# A minibinder against an IS200-like transposase domain

The target is a transposase IS200-like domain-containing protein from a marine sediment metagenome.

Target sequence: MPRQKRKLGISKIYHIIARGNERKDIFLDDEDKNKFIQIITNKKKKNEYTLYAYCLMNNHLHLLLKEEEDNISRVMRRINTAYAYYFNKKYNRIGHVFQNRFRSEPVENDRYLISLVRYIHNNPVKAAT

The starting design is a 63-residue helical minibinder: DKIALLTFFLKELKREIRENAKFLMTGEELKEFIKEVFPYLYKEIKDISPEEIDKVIKKVNEQ

Predicted complex (target, then binder):
């Protein structure tokens, strides 16, 4: 819906960035990464949210996630709490694993439109096919 | 062609997230995502079968 300044996430699809506290690593081996994926794909209800994409870095992560029946803040709190419990138990730690606040930005058609225009201008042959 | 356009779209979506991101959605889920958020793109790719879209997703995930 191409209206100016509609800041609210009409699609309810968000790019989420969560970081380790003090920029510390949150994934130390592949098992840790697999555990996080298991947590975020193991929903407690049907369609609580939809996970479209992820990127797991050593000290932060990116998600492309659609807010469905639960709000994004509660989803992230549940996921981060579950992972922190696993991580702290595995590595005999106490305390926060993630920074308290995550960054979220709505995914909107306007950003893609700019990229598509760039595609057409930079690659006219590809755009014509 | 329509496959090239879809491939370009997914590569640009990865750049908006993170260049090494992995997509988990099925071809059917990707069509619904595009239909909901990018209706002009949907018009161009709606005839691509979900199976062909699965192949594009796999290819983009492997790059």
């Amino acid at each position: 819906m191409p209206r100016q300044k509609r800041k609210l996430g009409i699609s309810k699809i968000y790019h989420i960035i969560a970081r380790g506290n003090e920029r510390k690593d949150i994934f130390l081996d592949d098992e840790d990464k697999n555990k996080f994926i298991q947590i975020i794909t193991n929903k407690k209800k049907k369609n609580e949210y939809t996970l479209y994409a992820y990127c797991l870095m050593n000290n932060h992560l990116h998600l492309l996630l659609k807010e469905e029946e639960d709000n994004i803040s509660r989803v992230m709190r549940r996921i981060n709490t579950a992972y922190a419990y696993y991580f702290n138990k595995k590595y005999n730690r106490i305390g926060h694993v993630f920074q308290n606040r995550f960054r979220s930005e709505p995914v909107e058609n306007d950003r893609y439109l700019i990229s598509l225009v760039r595609y057409i201008h930079n690659n006219p042959v590809k755009a014509a096919t | 062609d329509k496959i090239a356009l879809l491939t370009f779209f997914l590569k640009e979506l990865k750049r908006e997230i993170r260049e090494n991101a992995k997509f988990l959605m099925t071809g059917e889920e990707l069509k619904e995502f595009i239909k909901e958020v990018f209706p002009y793109l949907y018009k161009e790719i709606k005839d691509i079968s979900p199976e062909e879209i699965d192949k594009v997703i796999k290819k983009v995930n492997e790059q």

Binder helix 1 lays F8 and E12 against target Y119 and S115, and L13 and I17 against target L64. The following loop runs along a target strand, with K22 and L24 making backbone hydrogen bonds to target Y54 and Y52. On binder helix 2, F33 rests on target I13 and Y52, and E36 forms a salt bridge with target K66.

All structures and outcomes here are computed predictions, and none has been measured. Each mutant is compared with the parent, the best design up to that point. Mutations always refer to the binder.

## The loop and the target's strands

The mutant combining F23E and V37S is inferior by the score. In the parent, loop residue F23 lies against target A53, while V37 on helix 2 only grazes target S11, I13, V107 and N109. Both mutations make a nonpolar side chain polar, but the mutant has no reliable pose and their effects cannot be separated.

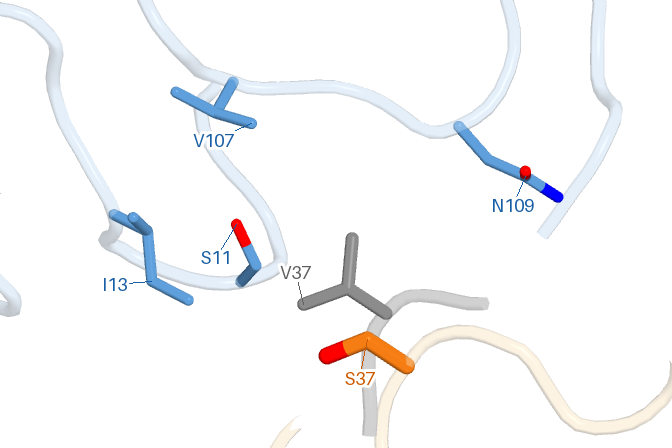
V37S near target S11, I13, V107 and N109, with the mutant laid onto the parent's pose; the old side chain is gray, the new one orange and target residues blue. Here and below, any dashes link polar atoms that lie close in one sampled model; the text goes by what most predictions agree on, which may be fewer bonds.

With I17F, predicted affinity falls. The parent's I17, on helix 1, sits against target L64, and the mutant cannot be docked with confidence. An aromatic ring may fit this spot less well than a branched aliphatic chain.

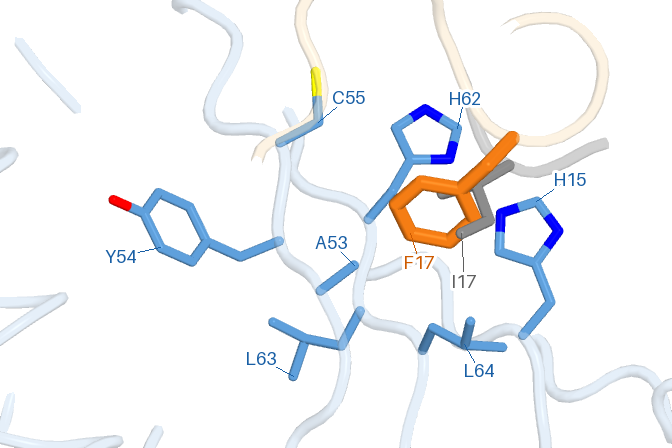
I17F among target H15, A53, H62 and L64.

Pairing I17F with F23M also comes out behind in the prediction. The parent's contacts with target L64 and A53 give way to an uncertain pose. Methionine keeps position 23 nonpolar, but I17F is unfavorable alone, so little can be concluded about F23M.

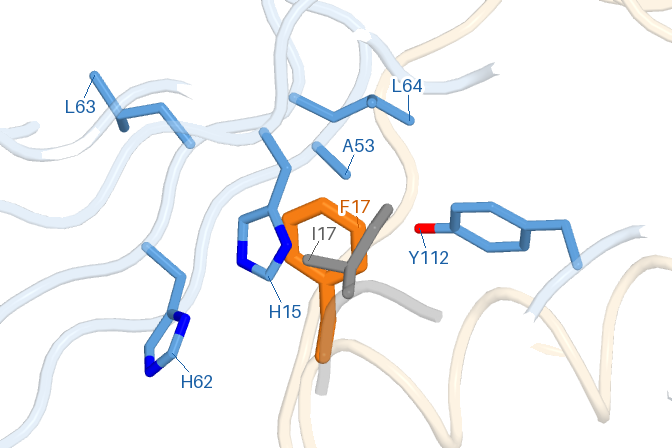
I17F in the double mutant, with target H15, H62, L64 and Y112.

Predicted affinity falls for I17A with A21I. The first mutation shortens the side chain that meets target L64, and the second enlarges a loop residue that brushes target Y54 and C55. No dependable pose emerges, and either could be responsible.

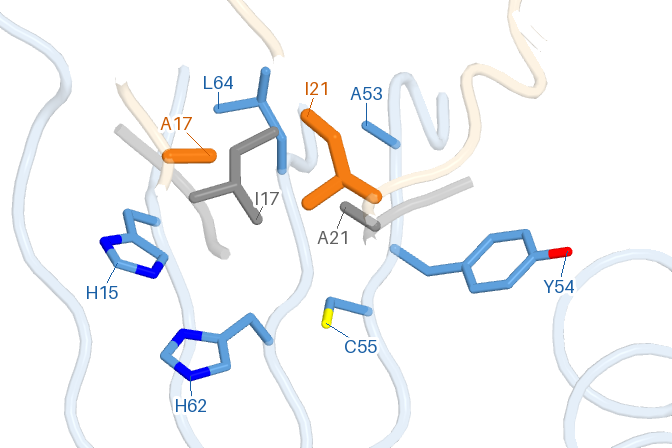
I17A and A21I beside target Y54, C55, H62 and L64.

M25F is far superior by the score. The loop methionine contacts target Y52, whereas phenylalanine reaches both Y52 and L64, and binder V37 now settles against target V107. The rigid ring probably covers this nonpolar patch more fully. This mutant becomes the parent.

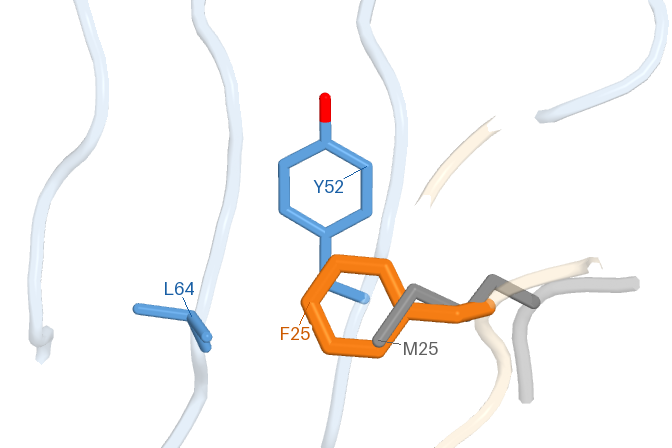
M25F with target Y52 and L64.

## The target's helical face

A4F leaves predicted affinity about unchanged. Alanine on helix 1 has no persistent target contact, while phenylalanine meets target Y119. Binder V37 loses target V107, however, which may offset the gain. The mutation is not kept.

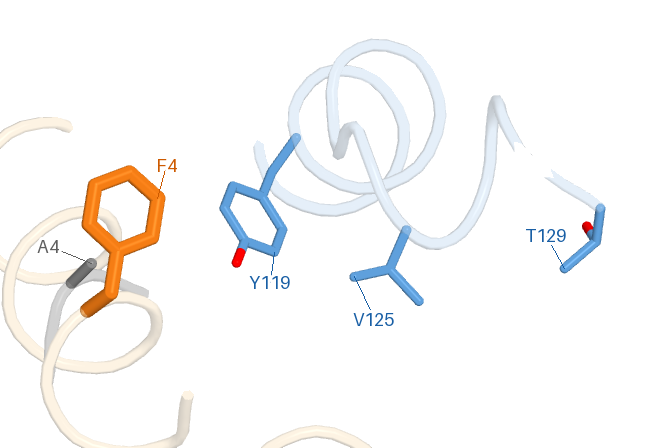
A4F near target Y119, V125 and T129.

Y40E comes out far ahead in the prediction. The tyrosine on helix 3 lies against target L113, but the glutamate meets target H121 and the binder repositions. Binder L5 and F8 leave target Y119, and F38 leaves target N109. L5 now rests on target I120 and P124, and A4 on target A128. The benefit may owe more to this new seating of helix 1 than to the glutamate's own contact. The parent now carries M25F and Y40E.

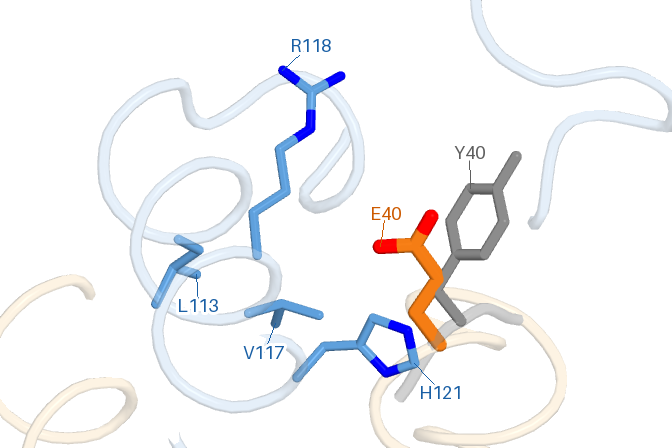
Y40E with target L113, V117, R118 and H121.

## Helix 2 and the adjoining loop

Predicted affinity falls with V37K. Valine contacts target V107 and E108; lysine touches target S11, I13 and V107, and hydrogen-bonds to S11 and the V107 backbone. Meanwhile binder L5 loses target P124 and A128, and F9 loses target V117. The new polar bonds apparently do not make up for looser packing along helix 1.

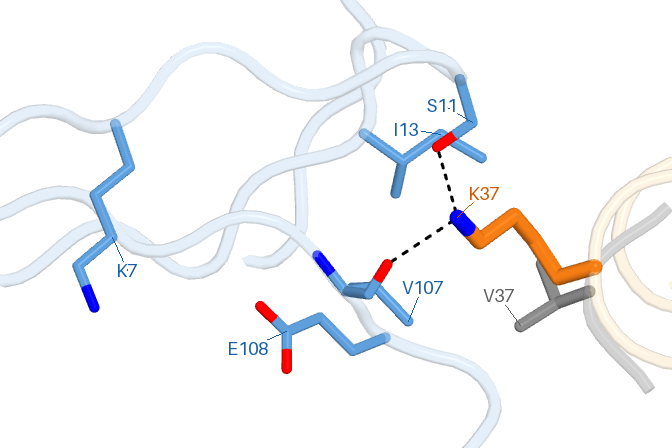
V37K among target S11, I13, V107 and E108.

L24V together with V37K is likewise inferior by the score. V24 keeps leucine's contacts with target L51 and Y54 and its backbone bond to Y52, and also leans on Y52. K37 trades valine's partners for target I13. Binder I17 gains target H15, but L5 loses target P124, A127 and A128. The resemblance to V37K alone leaves the effect of L24V unclear.

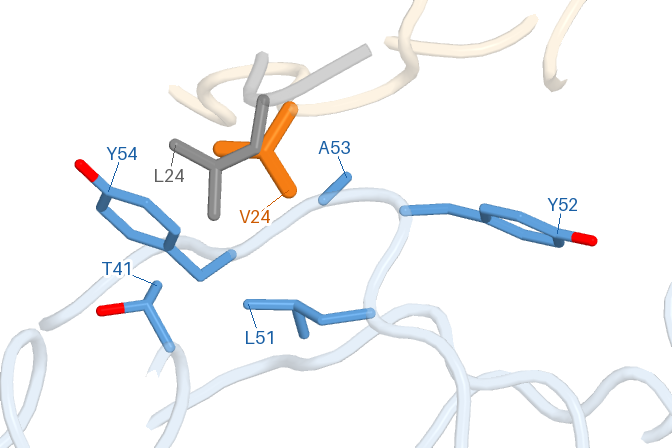
L24V beside target L51, Y52, A53 and Y54.

For F33W, predicted affinity falls sharply. Phenylalanine spans target I13, Y52, L64 and V107, while tryptophan retains only I13 and V107. Binder L5 also loses target P124, V37 loses target V107, and the I17 backbone loses its hydrogen bond to target H15. The larger ring probably cannot sit in the same hollow.

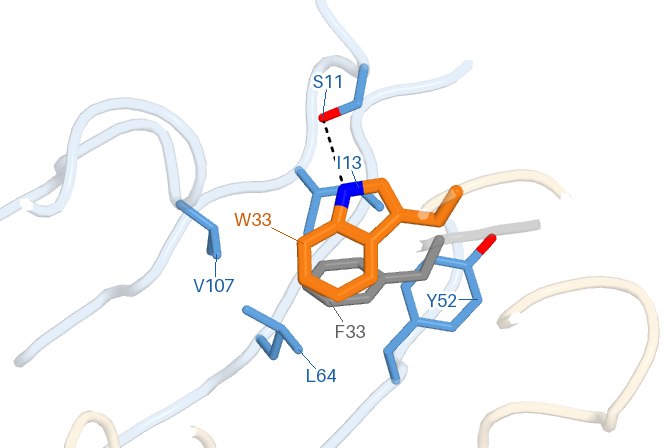
F33W with target I13, Y52, L64 and V107.

F23N comes out far behind in the prediction. The parent's ring rests on target A53, and with asparagine there is no trustworthy pose. A large nonpolar side chain may be needed to cover A53 or to hold the loop in shape between its backbone bonds.

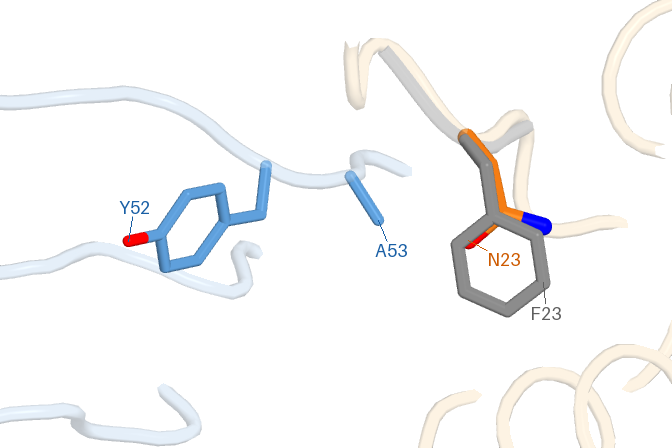
F23N next to target Y52 and A53.

## Charged positions and the flanking contacts

E44N is inferior by the score. Glutamate on helix 3 only skims target H121 and P124, and asparagine makes no lasting contact. The binder slides toward its earlier placement: F8 regains target Y119 and F38 meets target N109 and Y112, while A4 loses target A128 and L5 loses target P124 and A127. The faint contacts of E44 do not explain this movement.

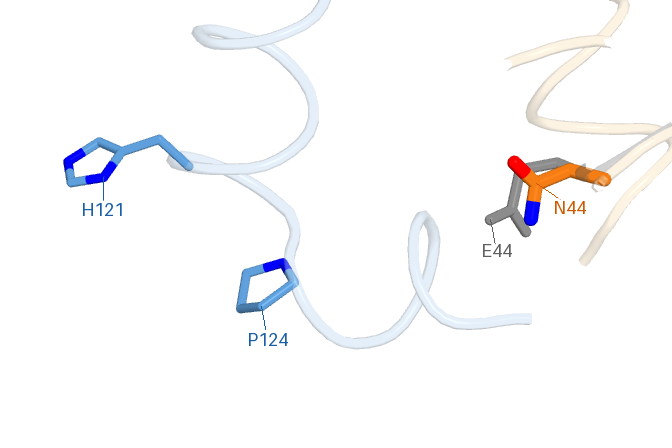
E44N near target H121 and P124.

R18E is about level with the parent in the prediction and is not kept. Glutamate preserves the loop arginine's packing against target C55, M57 and H62, though the hydrogen bond to target H60 goes, as does the bond from the binder's I17 backbone to target H15. Charge seems to matter little here.

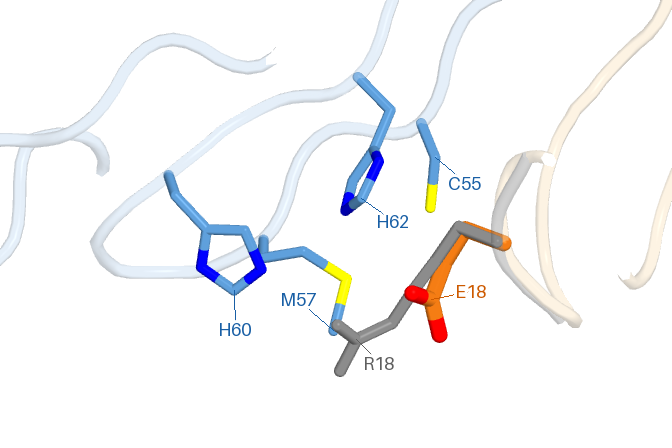
R18E with target C55, M57, H60 and H62.

Predicted affinity falls steeply when F25R is combined with V37W. The parent's F25 covers target Y52 and L64, and V37 meets target V107 and E108; the mutant has no convincing pose. Charge on the nonpolar patch, bulk at position 37, or both could be the cause.

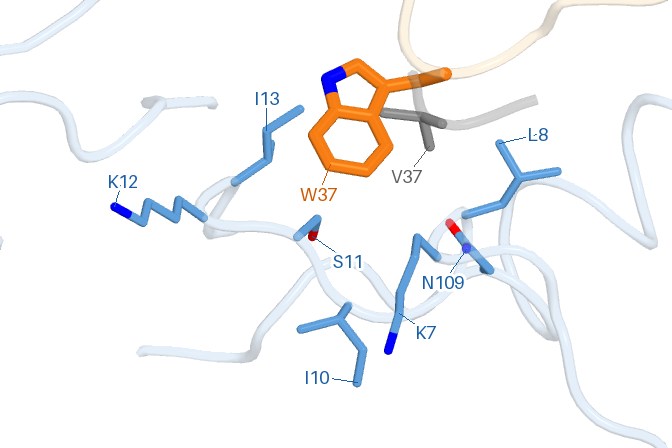
V37W near target S11, I13 and N109.

E29G with E36P is far inferior by the score. Binder E29 no longer contacts target Y52, and the E36 salt bridge to target K66 disappears. The binder moves, with L5 and F8 returning to target Y119 and L13 meeting target Y112, while A4 loses target A128 and L5 loses target I120 and P124. Glycine and proline both tend to destabilize helices, so damage to helix 2 may compound the lost contacts.

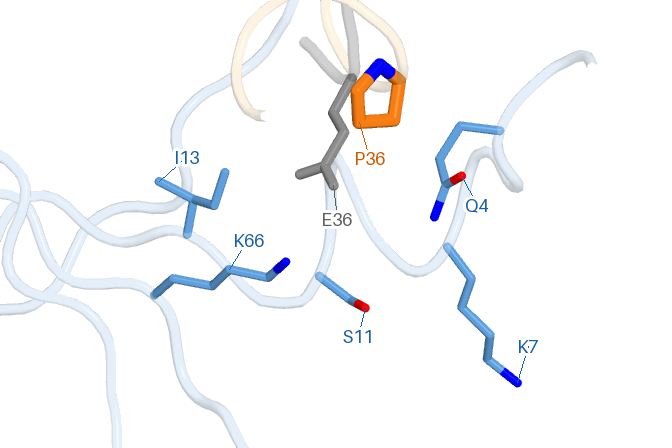
E36P near target S11, I13 and K66.

## Helix 1 and the target's helices

L5S comes out behind in the prediction. Leucine nestles among target I120, P124, A127 and A128, none of which serine holds. As the pose changes, binder A4, F8 and F9 lose target A128, L116 and V117 respectively, although L13 gains target Y112 and I17 gains target H15. Leucine appears to anchor this end of the helix.

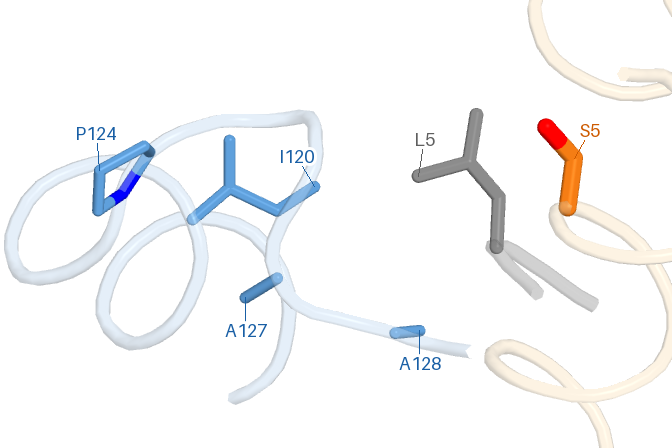
L5S facing target I120, P124, A127 and A128.

With E16K and R18A, predicted affinity rises. Binder E16 sits close to the like-charged target D110; lysine forms a salt bridge there, keeping contact with target L113 but not Y112. A18 still meets target C55 and H62 but gives up M57 and H60. Binder L13 gains target L113 and F38 gains target V107, while F33 loses target L64. Turning repulsion into attraction is a plausible explanation, though neither mutation is tested alone. Both are kept.

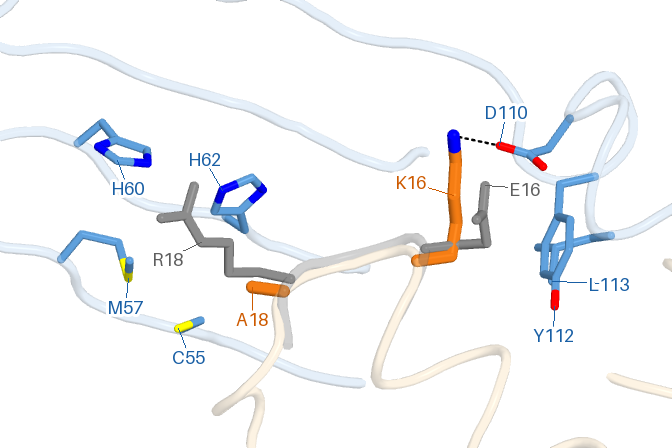
E16K and R18A with target D110, L113, C55 and H62.

## The interface as a whole

The best design carries E16K, R18A, M25F and Y40E. It is far superior to the start by the score, and its interface is predicted with confidence.

Final sequence: DKIALLTFFLKELKRKIAENAKFLFTGEELKEFIKEVFPELYKEIKDISPEEIDKVIKKVNEQ

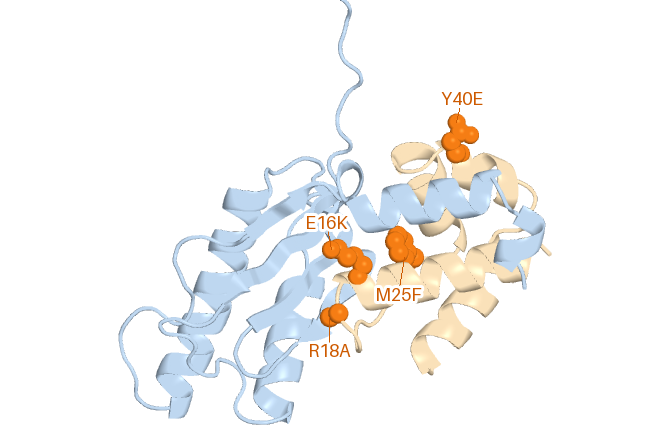
The whole final complex, with the target pale blue, the binder pale orange and the side chains that differ from the start as orange spheres.

On the target's strands, the predictions favor a binder loop that pairs its backbone with target Y52 and Y54, surrounded by nonpolar side chains of the right size. These are isoleucine at binder position 17 against target L64, and phenylalanines at 23 on target A53, at 25 on target Y52 and L64, and at 33 among target I13, Y52 and V107.

On the helical face, they favor leucine at binder position 5 in the patch around target I120 and P124, glutamate over tyrosine at 40, and a compact valine at 37 against target V107. The best design also pairs charges, binder K16 with target D110 and binder E36 with target K66, although neither pair is tested in isolation. Binder position 18 appears tolerant.

The predictions argue against larger rings at binder positions 17 and 33, small polar residues at 5 and 23, lysine at 37, asparagine at 44, and the glycine and proline combination in helix 2. Mutations that draw L5 away from target P124 consistently come out behind, even when they add contacts elsewhere.